Side-chain changes in a nanobody modelled against a SAR86 lysozyme inhibitor domain protein

A glutamine on one strand of the target lies where two of the nanobody's loops meet. The target is a C-type lysozyme inhibitor domain-containing protein from the SAR86 cluster, and the binder is a 112-residue nanobody (VHH). All structures and binding effects described here are computed, and none is measured.

Target sequence: MKIKLLTLMVSTPFFINATEIICAGQGNQGELIAIELNYFEAKKEVQIDDMLYPIQIDNKFAIAWSNTADGVDFVNILSKINGSLQVIMNDEEGNQNLRASLQCVEAKKALF

Starting nanobody sequence: EVQLVESGGGLVQAGGSLRLSCVASGIDISVSRMAWYRQPPGNERDWVATIRPRSTSYADSVKGRFTVSRDNAKNTLYLQMNSLEPEDTATYYCWDWLLNIWGQGTLVTVSS

Computed backbone of the complex, before any changes:
Amino acid sequence: MKIKLLTLMVSTPFFINATEIICAGQGNQGELIAIELNYFEAKKEVQIDDMLYPIQIDNKFAIAWSNTADGVDFVNILSKINGSLQVIMNDEEGNQNLRASLQCVEAKKALF
Amino acid sequence: EVQLVESGGGLVQAGGSLRLSCVASGIDISVSRMAWYRQPPGNERDWVATIRPRSTSYADSVKGRFTVSRDNAKNTLYLQMNSLEPEDTATYYCWDWLLNIWGQGTLVTVSS
């Protein structure tokens, strides 16, 4: 004589798996940059801090998304092959300038 | 791999209408910045219209006559061209901002 309805309404298993990824490297001005992100493969989203970004390209080689910070547009390309994250400034005409090149690992596989 | 394939070009009389299509693959156009450009014979490539997830913009020369739109289910970008003029004669190109990728182009000829 259990109240199974309350648990069954929310217990239909729909799990959204996230891959926590940590990235570090240097920017084009020599500054140290570190980024923590969550990759939601099923939703096709990347979370950085409190922001969610839709993924524009997601294939077996890479994921790519864009964001704007302080009036500057960025393109972010994360390689699934070698873990590199290229952060690229894009102008309106699509001219690209590298802002940072980071190395990423899945957080549970970090050395320390 | 990202690919853009334009179609719908042809010969049309002045005052007529034509709809161009750009079928995209490898990129989710619903969340992408994309544009139409055109190159008149013997001239430089000119910007025509840009579509973003929630906005559109147009060159002054086509404002009010051309409409850019997308069908997210078909991953297809459109350019509806009305009140065509001989000066609209050009090869029309679809363009992706994220990777700076161009389609092959489709020729539009507007006869007087």

Numbering runs sequentially along each chain and follows no antibody scheme. The glutamine, target Q56, and its neighbour I57 face the binder's CDR1 and CDR3. CDR3 also covers target S66, D73, V75 and N90, while arginines from CDR1 and CDR2 reach the acidic target residue E92. Each variant is made from, and compared with, the working design, meaning the best so far. All changes are in the binder.

For the variant carrying W97N and L98I, both in CDR3, predicted affinity falls sharply relative to the starting design, and no reliable complex emerges. Binder W97 normally rests against target S66, D73, V75 and N90, with hydrogen bonds to N90 and the D91 backbone, while L98 contacts target Q56, I57 and V75. Asparagine removes a broad aromatic surface and isoleucine moves a branch close to the backbone, so either could spoil the fit.

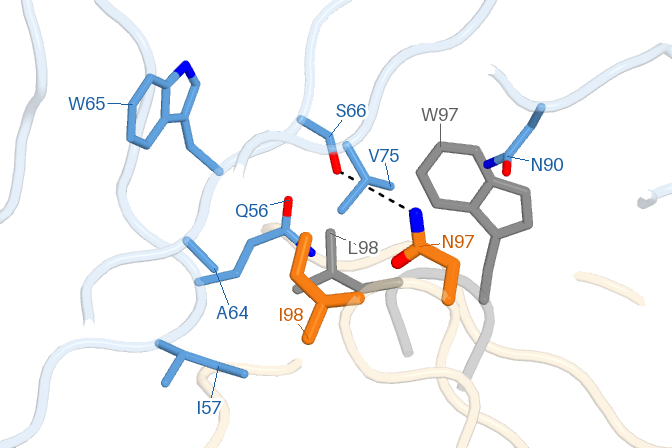
W97N and L98I near target Q56, S66, V75 and N90, with old side chains in gray, new ones in orange and target residues in blue. Each close-up shows one of several predicted models, with close polar atoms joined by dashes; the description keeps to bonds found in a majority of the models.

The binder is next changed by L99W in CDR3, and a large impairment of binding is predicted. The leucine makes a simple nonpolar contact with target I57. With tryptophan the binder cannot be placed with confidence, which suggests that a hydrophobic replacement must also have a suitable shape.

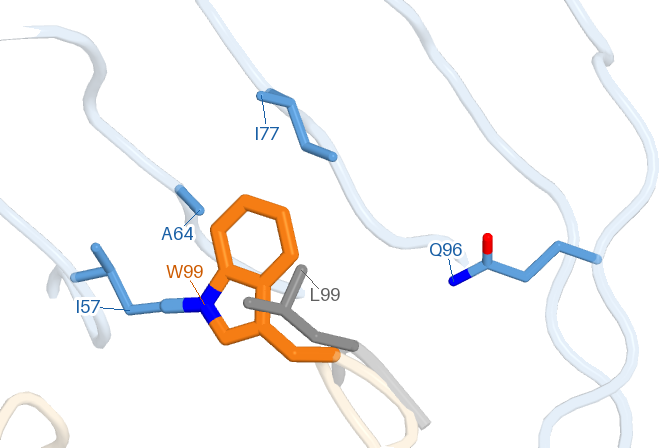
L99W with target I57, A64, I77 and Q96.

If the binder receives I27M in CDR1 and L98M in CDR3, it is expected to bind more strongly. Position 27 keeps its contact with target Q56 but leaves I57. M98 also leaves I57, retains Q56, V75 and the backbone hydrogen bond to Q96, and newly reaches target A64, W65 and S66. Around target Q56, binder D96 gains a hydrogen bond and S32 gains packing, while V31 loses its backbone hydrogen bond. The flexible, unbranched methionine at 98 plausibly fits the strand surface better, although the two changes cannot be credited separately. Both enter the working design.

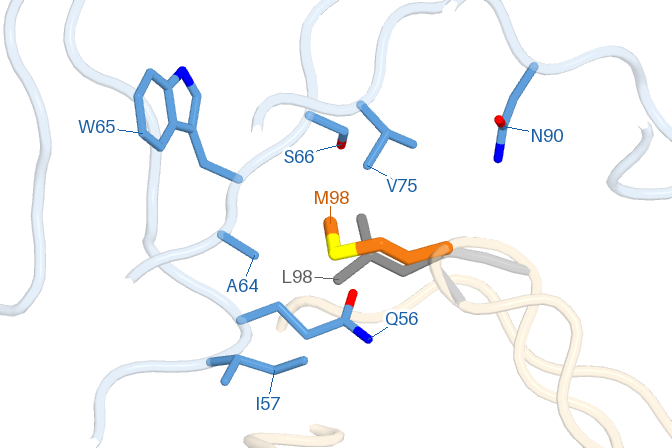
L98M with target Q56, A64, W65, S66 and V75.

For the variant combining R33M in CDR1 with L99M in CDR3, modelled affinity drops far below that of the working design, with no dependable pose. Binder R33 forms salt bridges with target D73 and E92, which neutral methionine cannot do. That is a likely cost, but the simultaneous change beside target I57 may contribute.

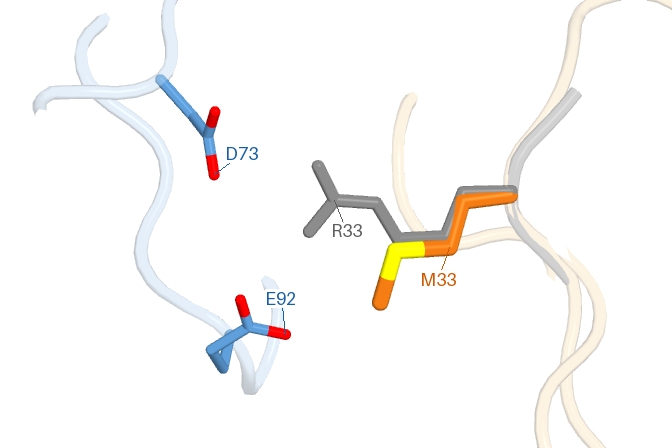
R33M, superposed on the working design's pose, with target D73 and E92.

The change W97Y brings a severe predicted loss of binding and leaves the binder's position uncertain. Tyrosine is aromatic, but its smaller ring probably cannot cover the target surface from S66 and V75 to N90. It also lacks the indole NH, the likely hydrogen-bond donor to the target D91 backbone.

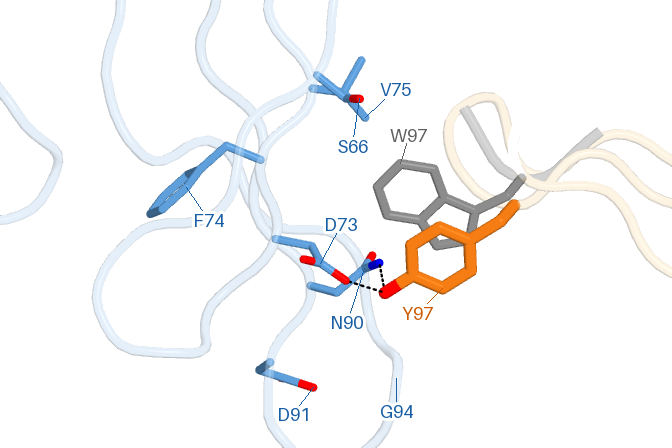
W97Y with target S66, D73, V75, N90 and D91.

With W97S, the binder is expected to bind far less strongly, and again no trustworthy pose is found. Serine would leave most of the tryptophan's footprint on target S66, D73, V75 and N90 uncovered. Together with the tyrosine result, this points to a need for the size and shape of the indole itself.

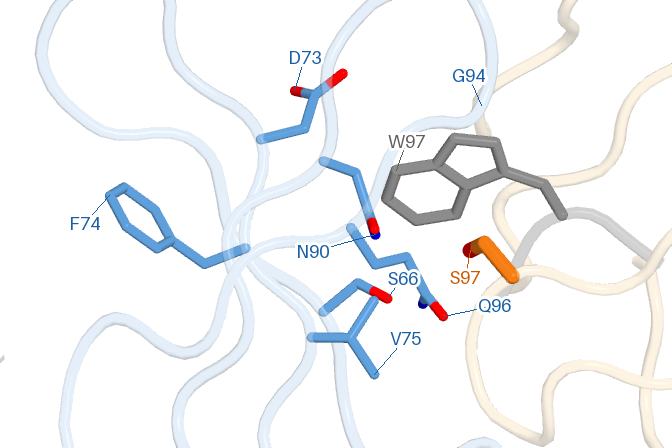
W97S with target S66, D73, V75 and N90.

For the R52N variant, changed in CDR2, computed affinity falls steeply and the complex is poorly defined. Binder R52 makes a salt bridge with target E92, and asparagine is both shorter and uncharged. Since R33 is still present, a lone arginine appears insufficient at this acidic loop.

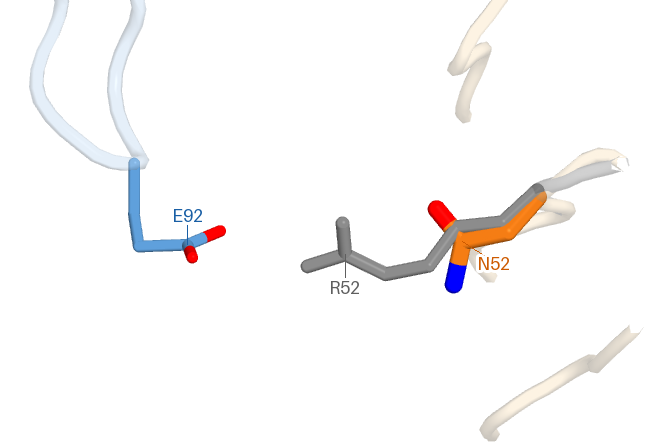
R52N, superposed on the working design's pose, with target E92.

The binder is changed by D28R in CDR1 and N100R in CDR3, and predicted binding is impaired. R28 keeps the backbone-to-backbone hydrogen bond with target Q56 but stops packing against it, instead touching K44 and hydrogen bonding to the K44 and I55 backbones. R100 preserves the asparagine's packing and hydrogen bond at target G94 and adds contact with Q96. Elsewhere, binder V2 parts from target I57, binder W95 parts from target E93, and binder M98 loses its backbone hydrogen bond to target Q96. The new peripheral contacts seem not to repay the disturbance of established ones.

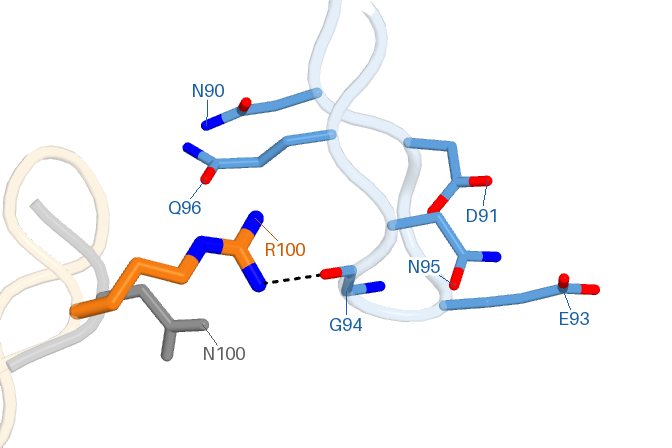
N100R with target E93, G94, N95 and Q96.

If W95N is made in CDR3, the binder is predicted to bind much less strongly, without settling into a credible pose. Binder W95 lies against target E93 and G94. Glycine has no side chain, so a flat ring can approach its backbone closely, and the small polar asparagine probably cannot replace that contact.

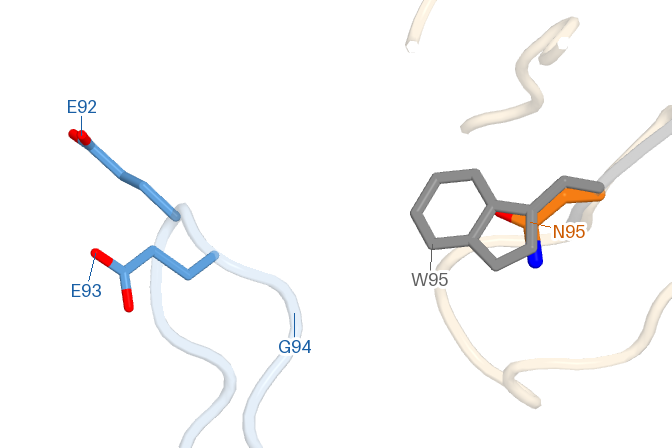
W95N with target E92, E93 and G94.

For the M98Y variant, predicted affinity falls a long way, and the model offers no secure placement. The methionine fits among target Q56, A64, W65, S66 and V75. A rigid phenol ring may be too bulky for a space that accepts leucine or methionine.

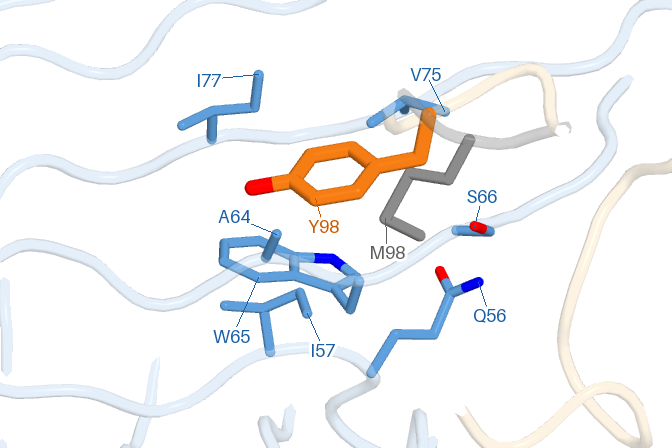
M98Y with target Q56, A64, W65, S66 and V75.

The CDR1 change G26K is followed by a decline in modelled binding. Glycine and lysine alike only graze target I57, so the contacts do not explain the result.

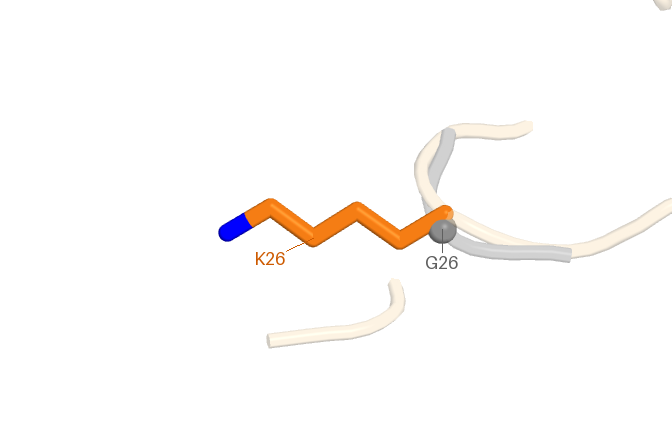
G26K, with no target residue close enough to be drawn.

Given G26N instead, the binder is also expected to bind less strongly, and the marginal contact with target I57 is again unchanged. A charged and a neutral replacement thus behave alike, hinting that CDR1 benefits from the backbone angles open to glycine.

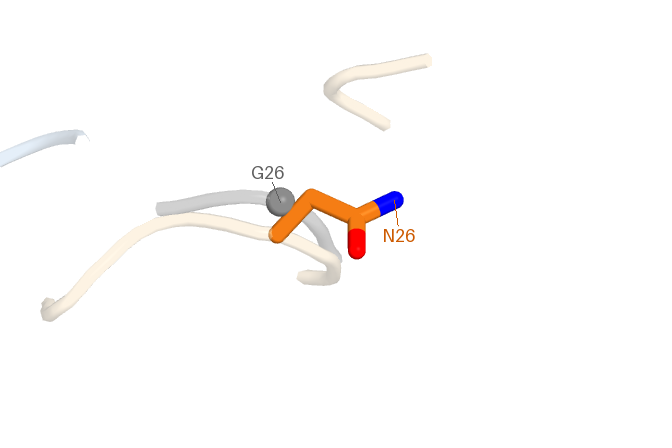
G26N, with no target residue near enough to appear.

For the variant with M27I and L99R, computed affinity falls heavily and no convincing complex forms. M27I restores the starting residue beside target Q56, whereas L99R puts a charged group where leucine meets the nonpolar target I57. The arginine is the likelier cause, since isoleucine at 27 is compatible with the starting pose, but this pair does not isolate it.

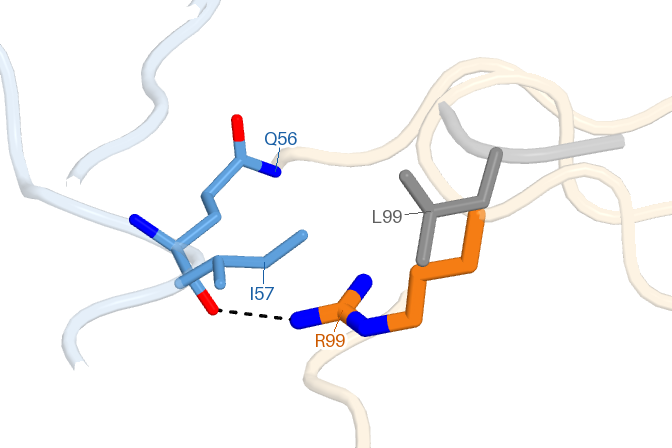
L99R with target Q56 and I57.

The binder is changed by R33Y and W95R, and the predicted consequence is a major impairment, with the binder in a different pose. Y33 touches target D91 and hydrogen bonds to the E92 backbone, in place of the salt bridges to D73 and E92. R95 gives up the tryptophan's packing on target E93 and G94 and ends up near the target's own R99, where like charges would repel. Moving the arginine from 33 to 95 preserves net charge, so the placement of the charge and the ring appears to matter.

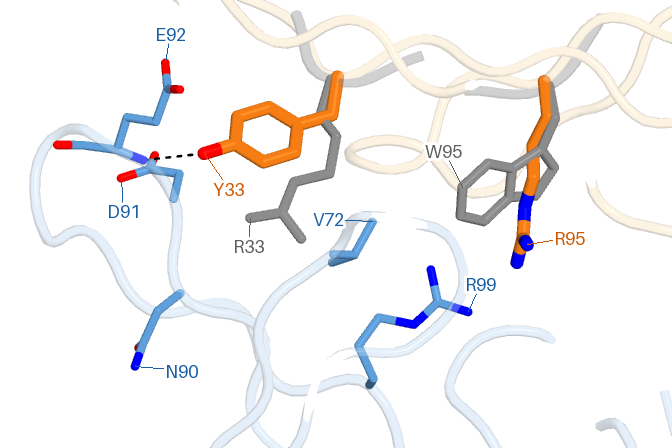
R33Y and W95R, with the old binder superposed on the variant's pose, near target D91, E92 and R99.

If the binder takes S32A in CDR1, it is predicted to bind more strongly. Serine both packs against target Q56 and hydrogen bonds to it, and alanine keeps only the packing. The contacts alone do not account for the gain. One possibility is that the hydroxyl costs more to strip of water than its bond returns, particularly as binder D96 already gives Q56 a polar partner. S32A joins the working design.

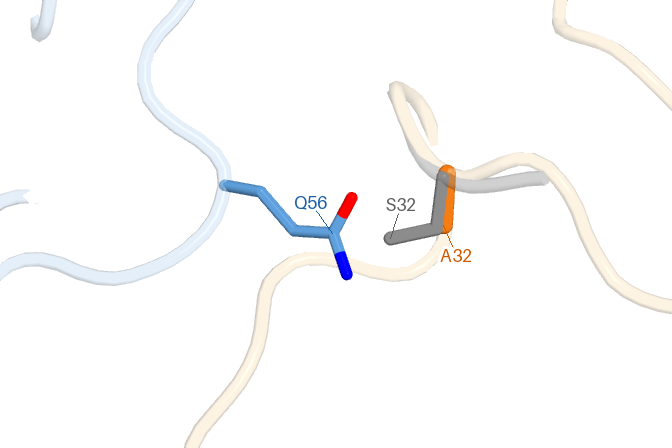
S32A with target Q56.

For the variant with R33E and W95S, predicted affinity lies far below that of the updated working design, and the pose cannot be established. Glutamate would face the acidic target D73 and E92, turning attraction into repulsion, while serine removes the ring lying on target E93 and G94. Either could be enough.

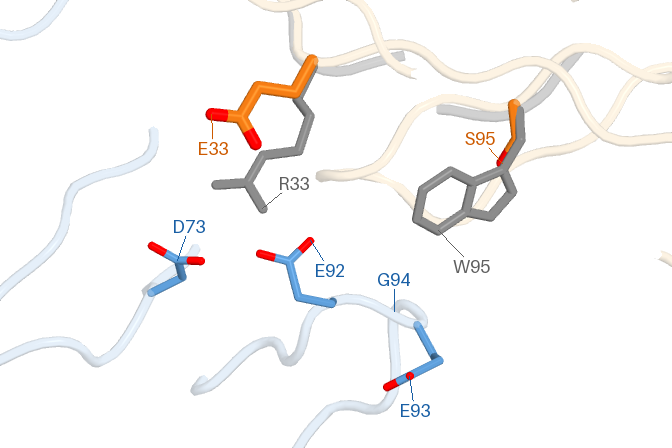
R33E and W95S, superposed on the working design's pose, with target D73, E92, E93 and G94.

The change M98D leads to a large predicted impairment, with no well-supported pose. Aspartate is too short to reproduce the methionine's reach to target A64, W65 and S66, and it would probably bury a charge next to target V75.

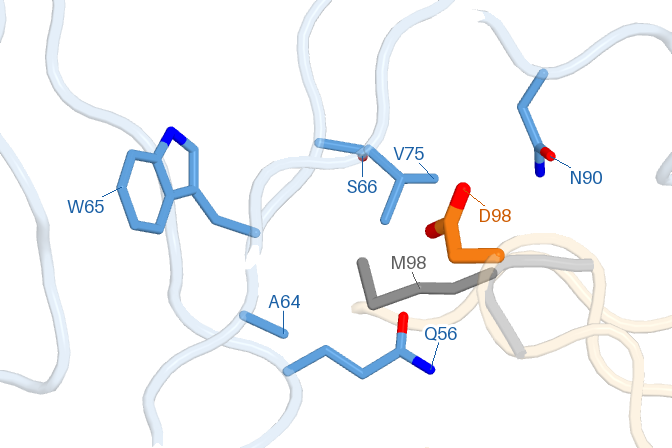
M98D, superposed on the working design's pose, with target Q56, A64, S66 and V75.

The best design overall carries I27M, S32A and L98M. Its interface is modelled with confidence, and its predicted binding is far better than that of the starting design.

Final nanobody sequence: EVQLVESGGGLVQAGGSLRLSCVASGMDISVARMAWYRQPPGNERDWVATIRPRSTSYADSVKGRFTVSRDNAKNTLYLQMNSLEPEDTATYYCWDWMLNIWGQGTLVTVSS

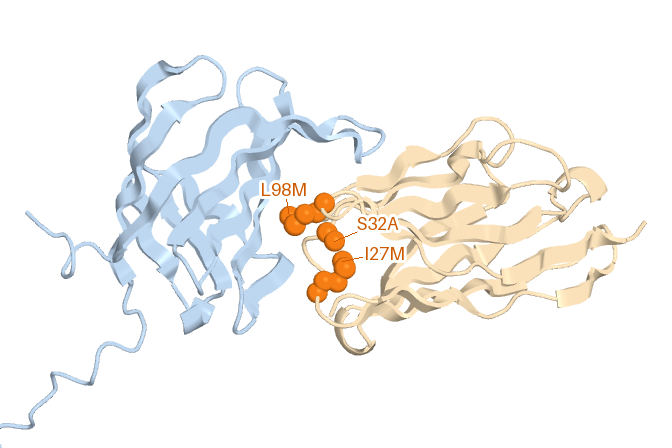
The whole final complex, with the target in pale blue, the binder in pale orange and the side chains that differ from the start as orange spheres.

Against this target, the predictions favor tryptophan at binder 97, spanning target S66, D73, V75 and N90, and tryptophan at binder 95, lying on target E93 and G94. They favor a flexible nonpolar chain at 98, with methionine preferred when paired with M27, and leucine at 99 against target I57. The acidic D73 and E92 are best met by arginines at 33 and 52, although 33 is only ever changed alongside another position. Around target Q56, the preferred arrangement is a small nonpolar alanine at 32, with hydrogen bonds supplied by binder D96 and the D28 backbone.

The predictions disfavor shrinking either tryptophan, removing or reversing the positive charges, placing a ring or an acid at 98, enlarging 99 to tryptophan, replacing G26, and adding arginines at 28 and 100 together. Hydrogen bonds are a poor guide on their own here, since predicted binding weakens when new ones appear at the rim and improves when the one from S32 is removed.